A tyrosine on a strand of the target, a guanylate cyclase domain-containing protein from Deinococcus, offers a binder both a broad ring and a hydroxyl. Several leucines share the site with it, along with charged side chains.

The target sequence: MSISTPTKQFVTVVFMDLVGSTALAQRMTLEQYGEVMSEVLQVGYLRVALFGGRVLQHQGDALVCLFDGNKVESALRLAQECHKRIHEIGAAQRIGAHLQLRIGIATGEVLSLNAGVTLAVYGLPVNMSRRLCSRAEPDVTLVCERTYQGSPPEAVFSEFDGESLKDFANENVYVFHWV

The starting minibinder, 68 residues long: NEALKALNERQIAELERMVKEIEMSDKVREFFQDNISALKHKGFSEDDKQTIIQSNLEALRLIEAGNQ

That tyrosine is Y122, and the binder's third helix meets it with E58, A59 and L62. From the second helix, V28, F31 and F32 gather around target L111, while binder D48 and K42 form salt bridges with target R131 and E171, respectively. All structures and outcomes here are computed, not measured. Each candidate makes one or two swaps in the template, meaning the best design so far.

## Positions 27 and 48

What happens with K27->S in the binder's second helix and D48->Q in its third? The pair is predicted to boost binding, and both swaps enter the template.

Position 27 only grazes target K8 either way. Q48 gives up the salt bridge to target R131 but still lies against it, and gains a hydrogen bond to the target backbone at D167. Binder I52 loses contact with target N127. The new bond may explain the gain, though neither swap is tested alone.

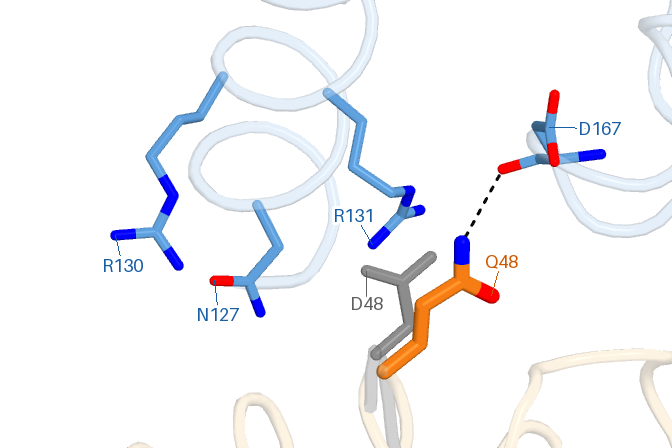
D48->Q near target R131 and D167, with the old side chain gray, the new one orange and target residues blue. The close-ups each come from a single predicted structure, whose polar contacts are dashed; some don't hold up in repeat predictions, and the text doesn't count them.

## Position 32

Is there room for one more hydroxyl, with F32->Y in the second helix? This candidate is expected to be a much weaker binder.

Either ring rests on target L111, but binder F31 loses target G123, while I52 regains target N127. A polar group is probably costly beside a leucine, and it may unsettle the neighboring ring.

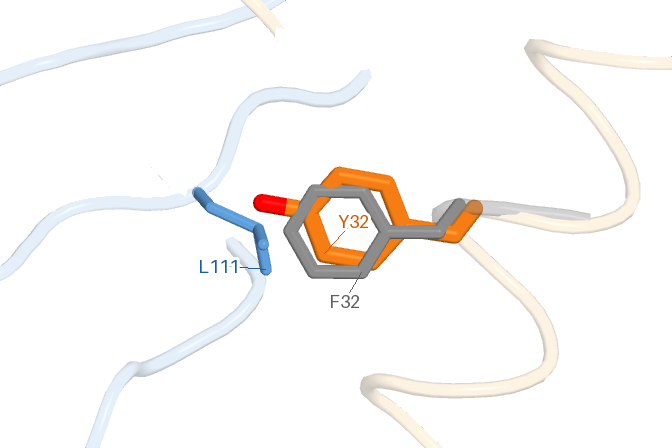
F32->Y beside target L111.

## Positions 45 and 63

How about S45->D in the loop, with I63->V in the third helix? The calculation favors this candidate, which becomes the template.

Where serine has no steady partner, D45 forms a salt bridge with target R131. The smaller V63 keeps the contact with target P6, and binder I52 reaches target N127 again. Pairing the arginine's charge is a plausible benefit, but the two swaps cannot be separated.

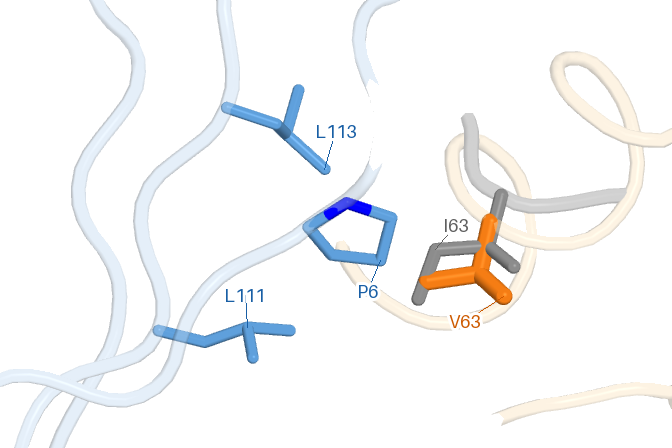
I63->V with target P6, L111 and L113.

## Positions 31 and 55

What follows from F31->V in the second helix and S55->D in the third? They are predicted to diminish binding sharply.

F31 spans target K8, V110, L111 and G123, whereas valine reaches only K8 and L111. Position 55 stays marginal near target Y122, and binder N35 gains contact with target L124. Losing the ring's coverage is a likely cause, although an acid without a firm partner could add to it.

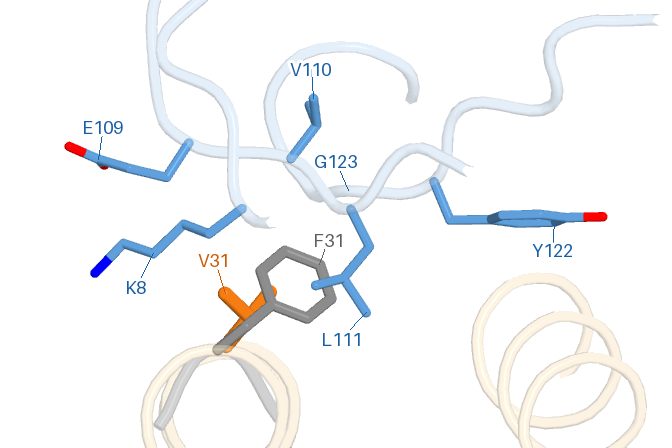
F31->V among target K8, V110, L111 and G123.

## Position 30

Does E30->A, in the second helix, make a difference? It is predicted to be neutral, and the template keeps E30.

Glutamate forms a salt bridge with target K8, and alanine makes no lasting contact. Perhaps water competes well for these charges, so that pairing them gains little.

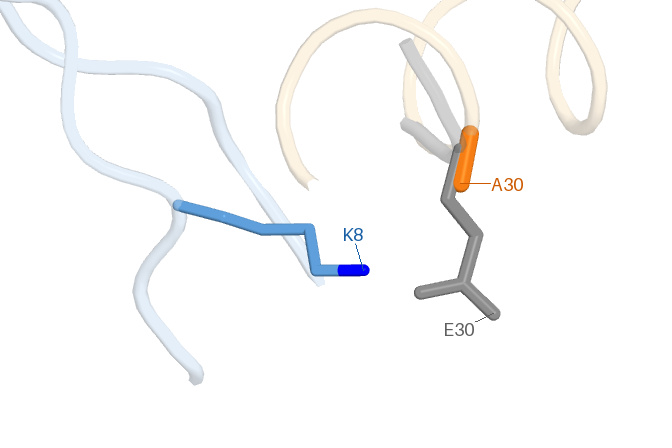
E30->A beside target K8.

## Position 35

And N35->E, further along the same helix? This candidate is expected to be a much stronger binder and takes over as the template.

Asparagine only brushes target L124. Glutamate settles against G123 and L124 and hydrogen bonds to the L124 backbone, presumably because its extra length brings an acceptor to the backbone NH. The gain comes even though binder D45 loses its salt bridge to target R131 and I52 loses target N127.

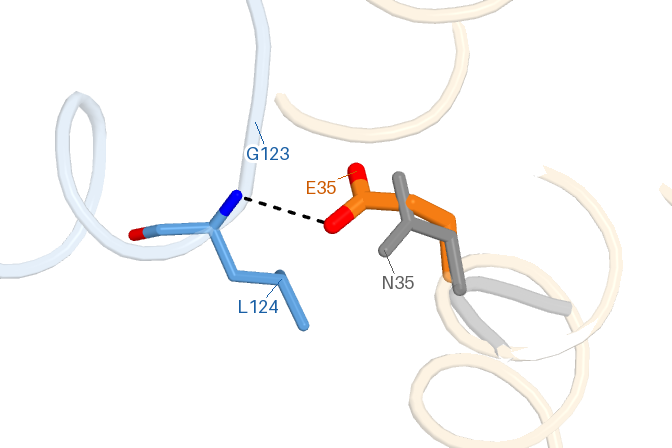
N35->E with target G123 and L124.

## Positions 42 and 48

What if K42->S in the loop accompanies Q48->D, a return to the starting residue? The result is inferior by the score.

D48 recovers the salt bridge to target R131 but forfeits the bond to the D167 backbone. S42 cannot pair with target E171, and binder F44 leaves target A169. This fits a preference for glutamine at 48, though the loop changes too.

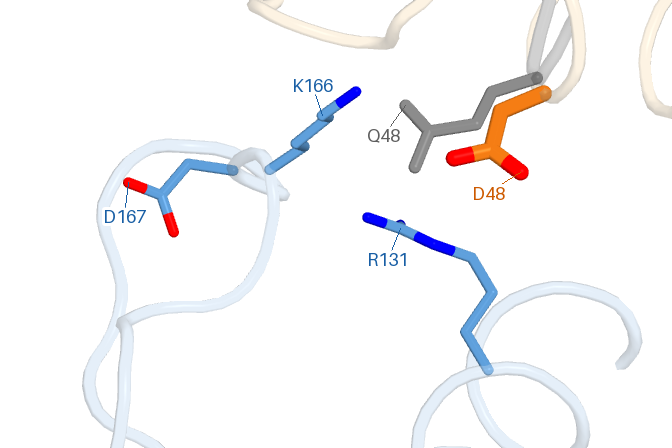
Q48->D near target R131, K166 and D167.

## Positions 38 and 62

How do two added rings fare, A38->Y in the second helix and L62->F in the third? They are strongly disfavored by the calculation.

Y38 makes fuller contact with target L124, and F62 adds target I3 to L113 and Y122. Binder K42 loses its salt bridge to target E171. These contacts do not readily explain so large a drop, and touching more of the target is evidently no guarantee of a gain.

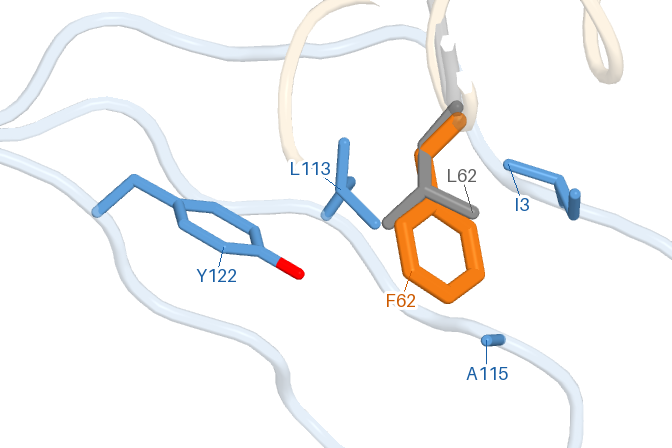
L62->F among target I3, L113 and Y122.

## Positions 52 and 58

Can the third helix trade polar and nonpolar positions, through I52->Q and E58->I? The trade is predicted to be highly deleterious.

Q52 still meets target L124, but sets an amide against a hydrophobic side chain. I58 stays against target Y122 without glutamate's hydrogen bond. Either change in chemistry could be responsible.

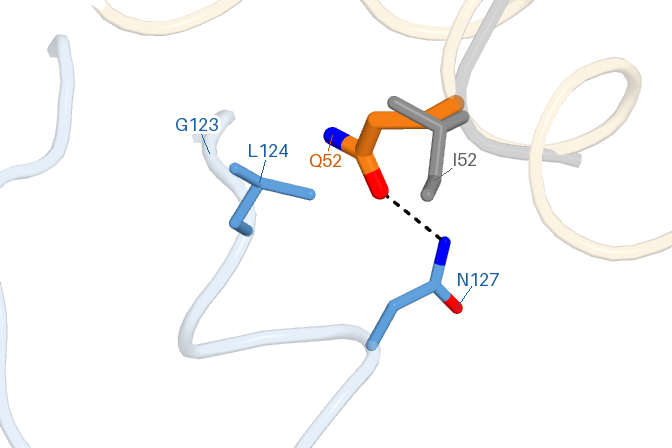
I52->Q near target G123, L124 and N127.

## Positions 58 and 62

What about E58->M and L62->V, a helical turn apart? This candidate is far inferior by the score.

Methionine touches target Y122 but loses the hydrogen bond. Valine keeps target L113 and picks up I3, yet lets go of Y122. Both swaps thus take something from the tyrosine, which may account for the size of the loss.

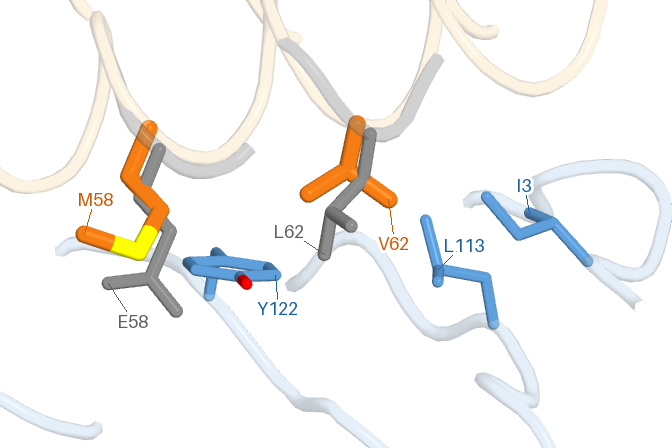
L62->V and E58->M with target I3, L113 and Y122.

## Positions 35 and 44

Where do E35->W in the second helix and F44->Y in the loop lead? They are predicted to diminish binding greatly.

In the template, E35 bonds to the target backbone at L124, and F44 leans on target A169. The candidate cannot be placed reliably on the target, so its contacts are unknown. Tryptophan lacks glutamate's acceptor oxygens, which is one possible reason.

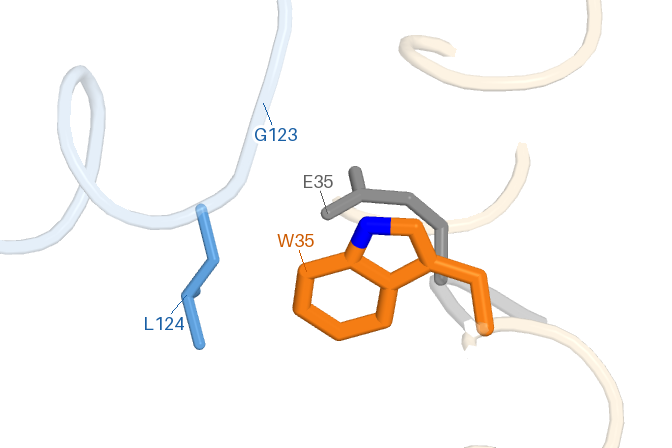
E35->W with target G123 and L124.

## Positions 42 and 58

What comes of shortening two side chains, with K42->G in the loop and E58->S in the third helix? The candidate is expected to be a weaker binder.

Glycine removes the salt bridge to target E171. Serine still touches target Y122 but makes no hydrogen bond to it, so being polar seems insufficient without the reach.

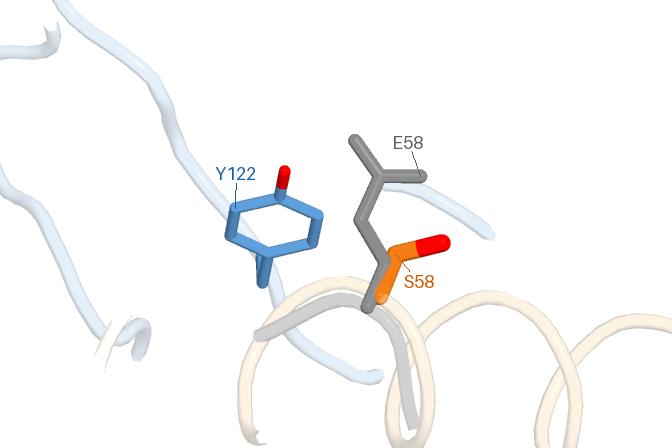
E58->S beside target Y122.

## Position 42

What does the loop swap K42->N do alone? It is predicted to be neutral, so K42 stays.

The salt bridge to target E171 disappears, and no steady contact replaces it. That bridge therefore looks dispensable, which points toward Q48->D and E58->S in the earlier pairs, although serine or glycine might affect the loop differently from asparagine.

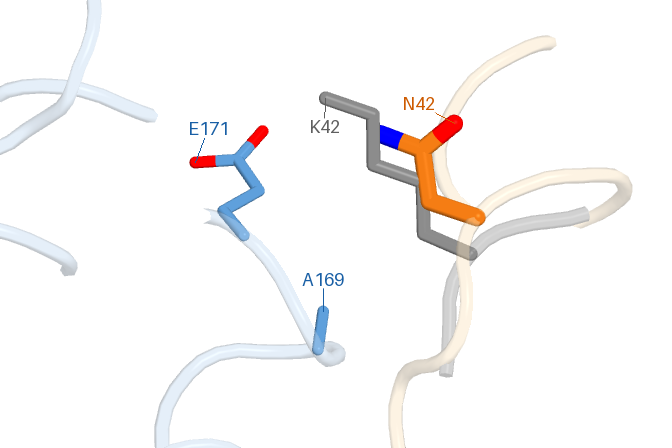
K42->N near target A169 and E171.

## Positions 59 and 65

What if two alanines in the third helix grow, through A59->W and A65->L? The calculation strongly disfavors the pair.

A59 touches only target Y122, while tryptophan also spreads over P6, L111, S112, L113, A120 and V121. L65 closes in on target I3. Meanwhile, binder V28 loses target P6, and E35 shifts to target Y122, abandoning G123 and its bond to the L124 backbone. The added bulk appears to displace existing interactions.

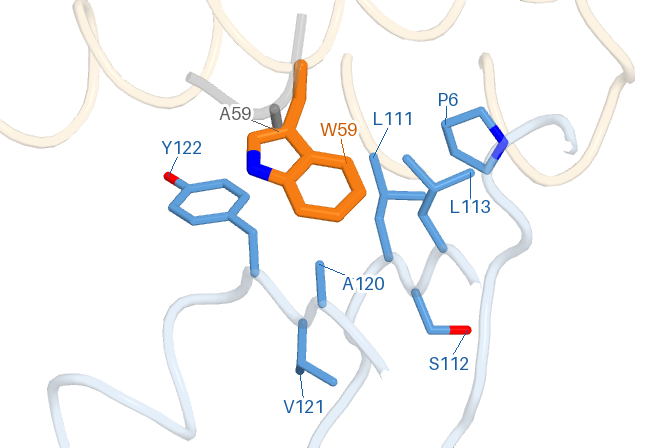
A59->W among target P6, L111, L113 and Y122.

## Positions 35 and 66

How does a charge reversal, E35->K, fare alongside G66->I in the third helix? The combination is predicted to be severely deleterious.

The template's G66 hardly reaches target I3, while E35 holds the target backbone at L124. No trustworthy arrangement emerges for the candidate, so new contacts cannot be read. Lysine's side chain cannot accept a hydrogen bond, making it a reasonable but unproven suspect.

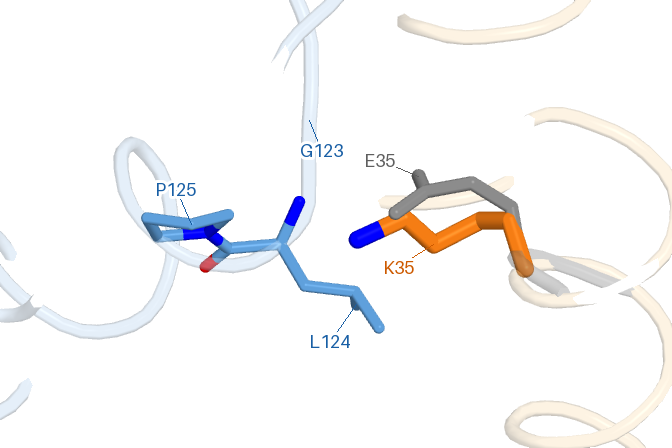
E35->K, laid onto the template's pose, with target G123, L124 and P125.

## Position 52

Does a ring suit the third helix, with I52->F? This candidate is expected to be a far weaker binder.

Phenylalanine keeps target L124 and adds N127, so the contacts alone offer no explanation. Taken with the earlier glutamine, it suggests that this position suits isoleucine's compact, branched, nonpolar shape.

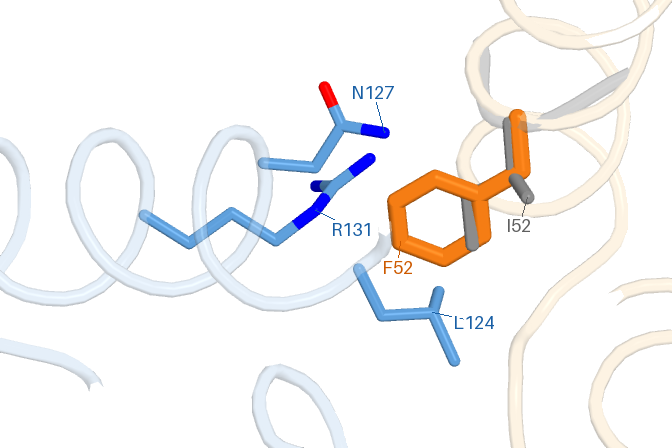
I52->F near target L124, N127 and R131.

## Positions 30 and 58

What is the effect of E30->Q in the second helix with E58->P in the third? The candidate is far inferior by the score.

Q30 loses the salt bridge to target K8, a loss already tolerated with alanine. Suspicion therefore falls on P58, which has no steady contact with target Y122 and, lacking a backbone NH, may distort its helix.

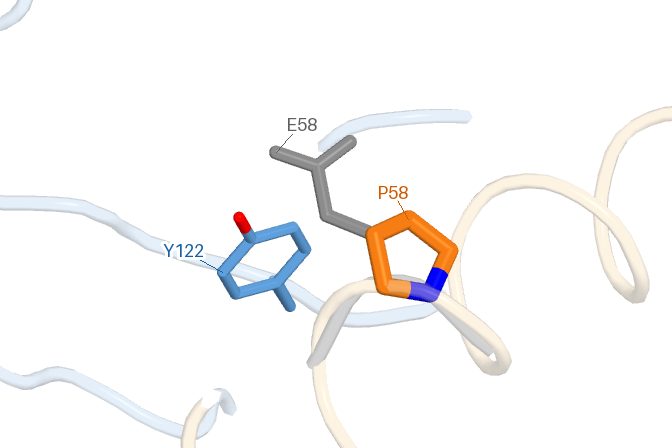
E58->P beside target Y122.

## The design and its target

The best design is the template established by N35->E, which also carries K27->S, S45->D, D48->Q and I63->V. It is expected to be a much stronger binder than the starting design, and its interface is predicted with confidence.

Its sequence: NEALKALNERQIAELERMVKEIEMSDSVREFFQDEISALKHKGFDEDQKQTIIQSNLEALRLVEAGNQ

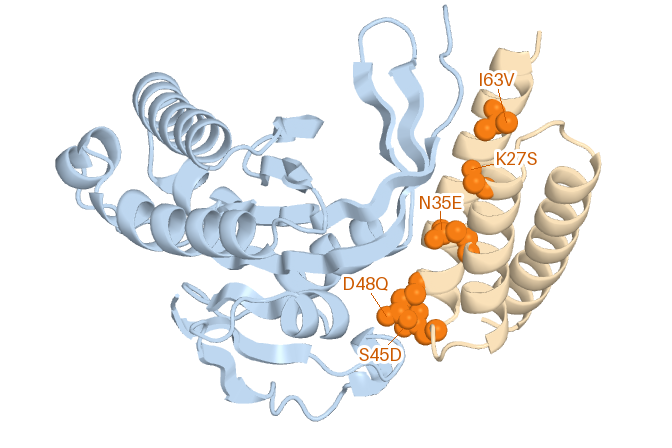
The whole final complex, with the target pale blue, the binder pale orange and side chains that differ from the start as orange spheres.

So what does this target want? The predictions favor a closely fitted nonpolar face on the binder: V28, F31 and F32 around target L111, I52 against L124, A59 and L62 against Y122, and V63 on P6. Single swaps support phenylalanine over tyrosine at 32 and isoleucine over phenylalanine at 52. The case for a ring at 31, a small residue at 59 and leucine at 62 rests on paired swaps.

They also favor polar side chains long enough to make particular hydrogen bonds. The clearest is binder E35, reaching the target backbone at L124. Paired swaps add support for E58 bonding to target Y122 and Q48 to the target backbone at D167. The salt bridges from binder E30 and K42 each appear optional.

The predictions argue against extra bulk where the fit is already close, polar groups facing the target's leucine side chains, proline in the third helix, and swaps that give up those hydrogen bonds, even when they touch more of the target.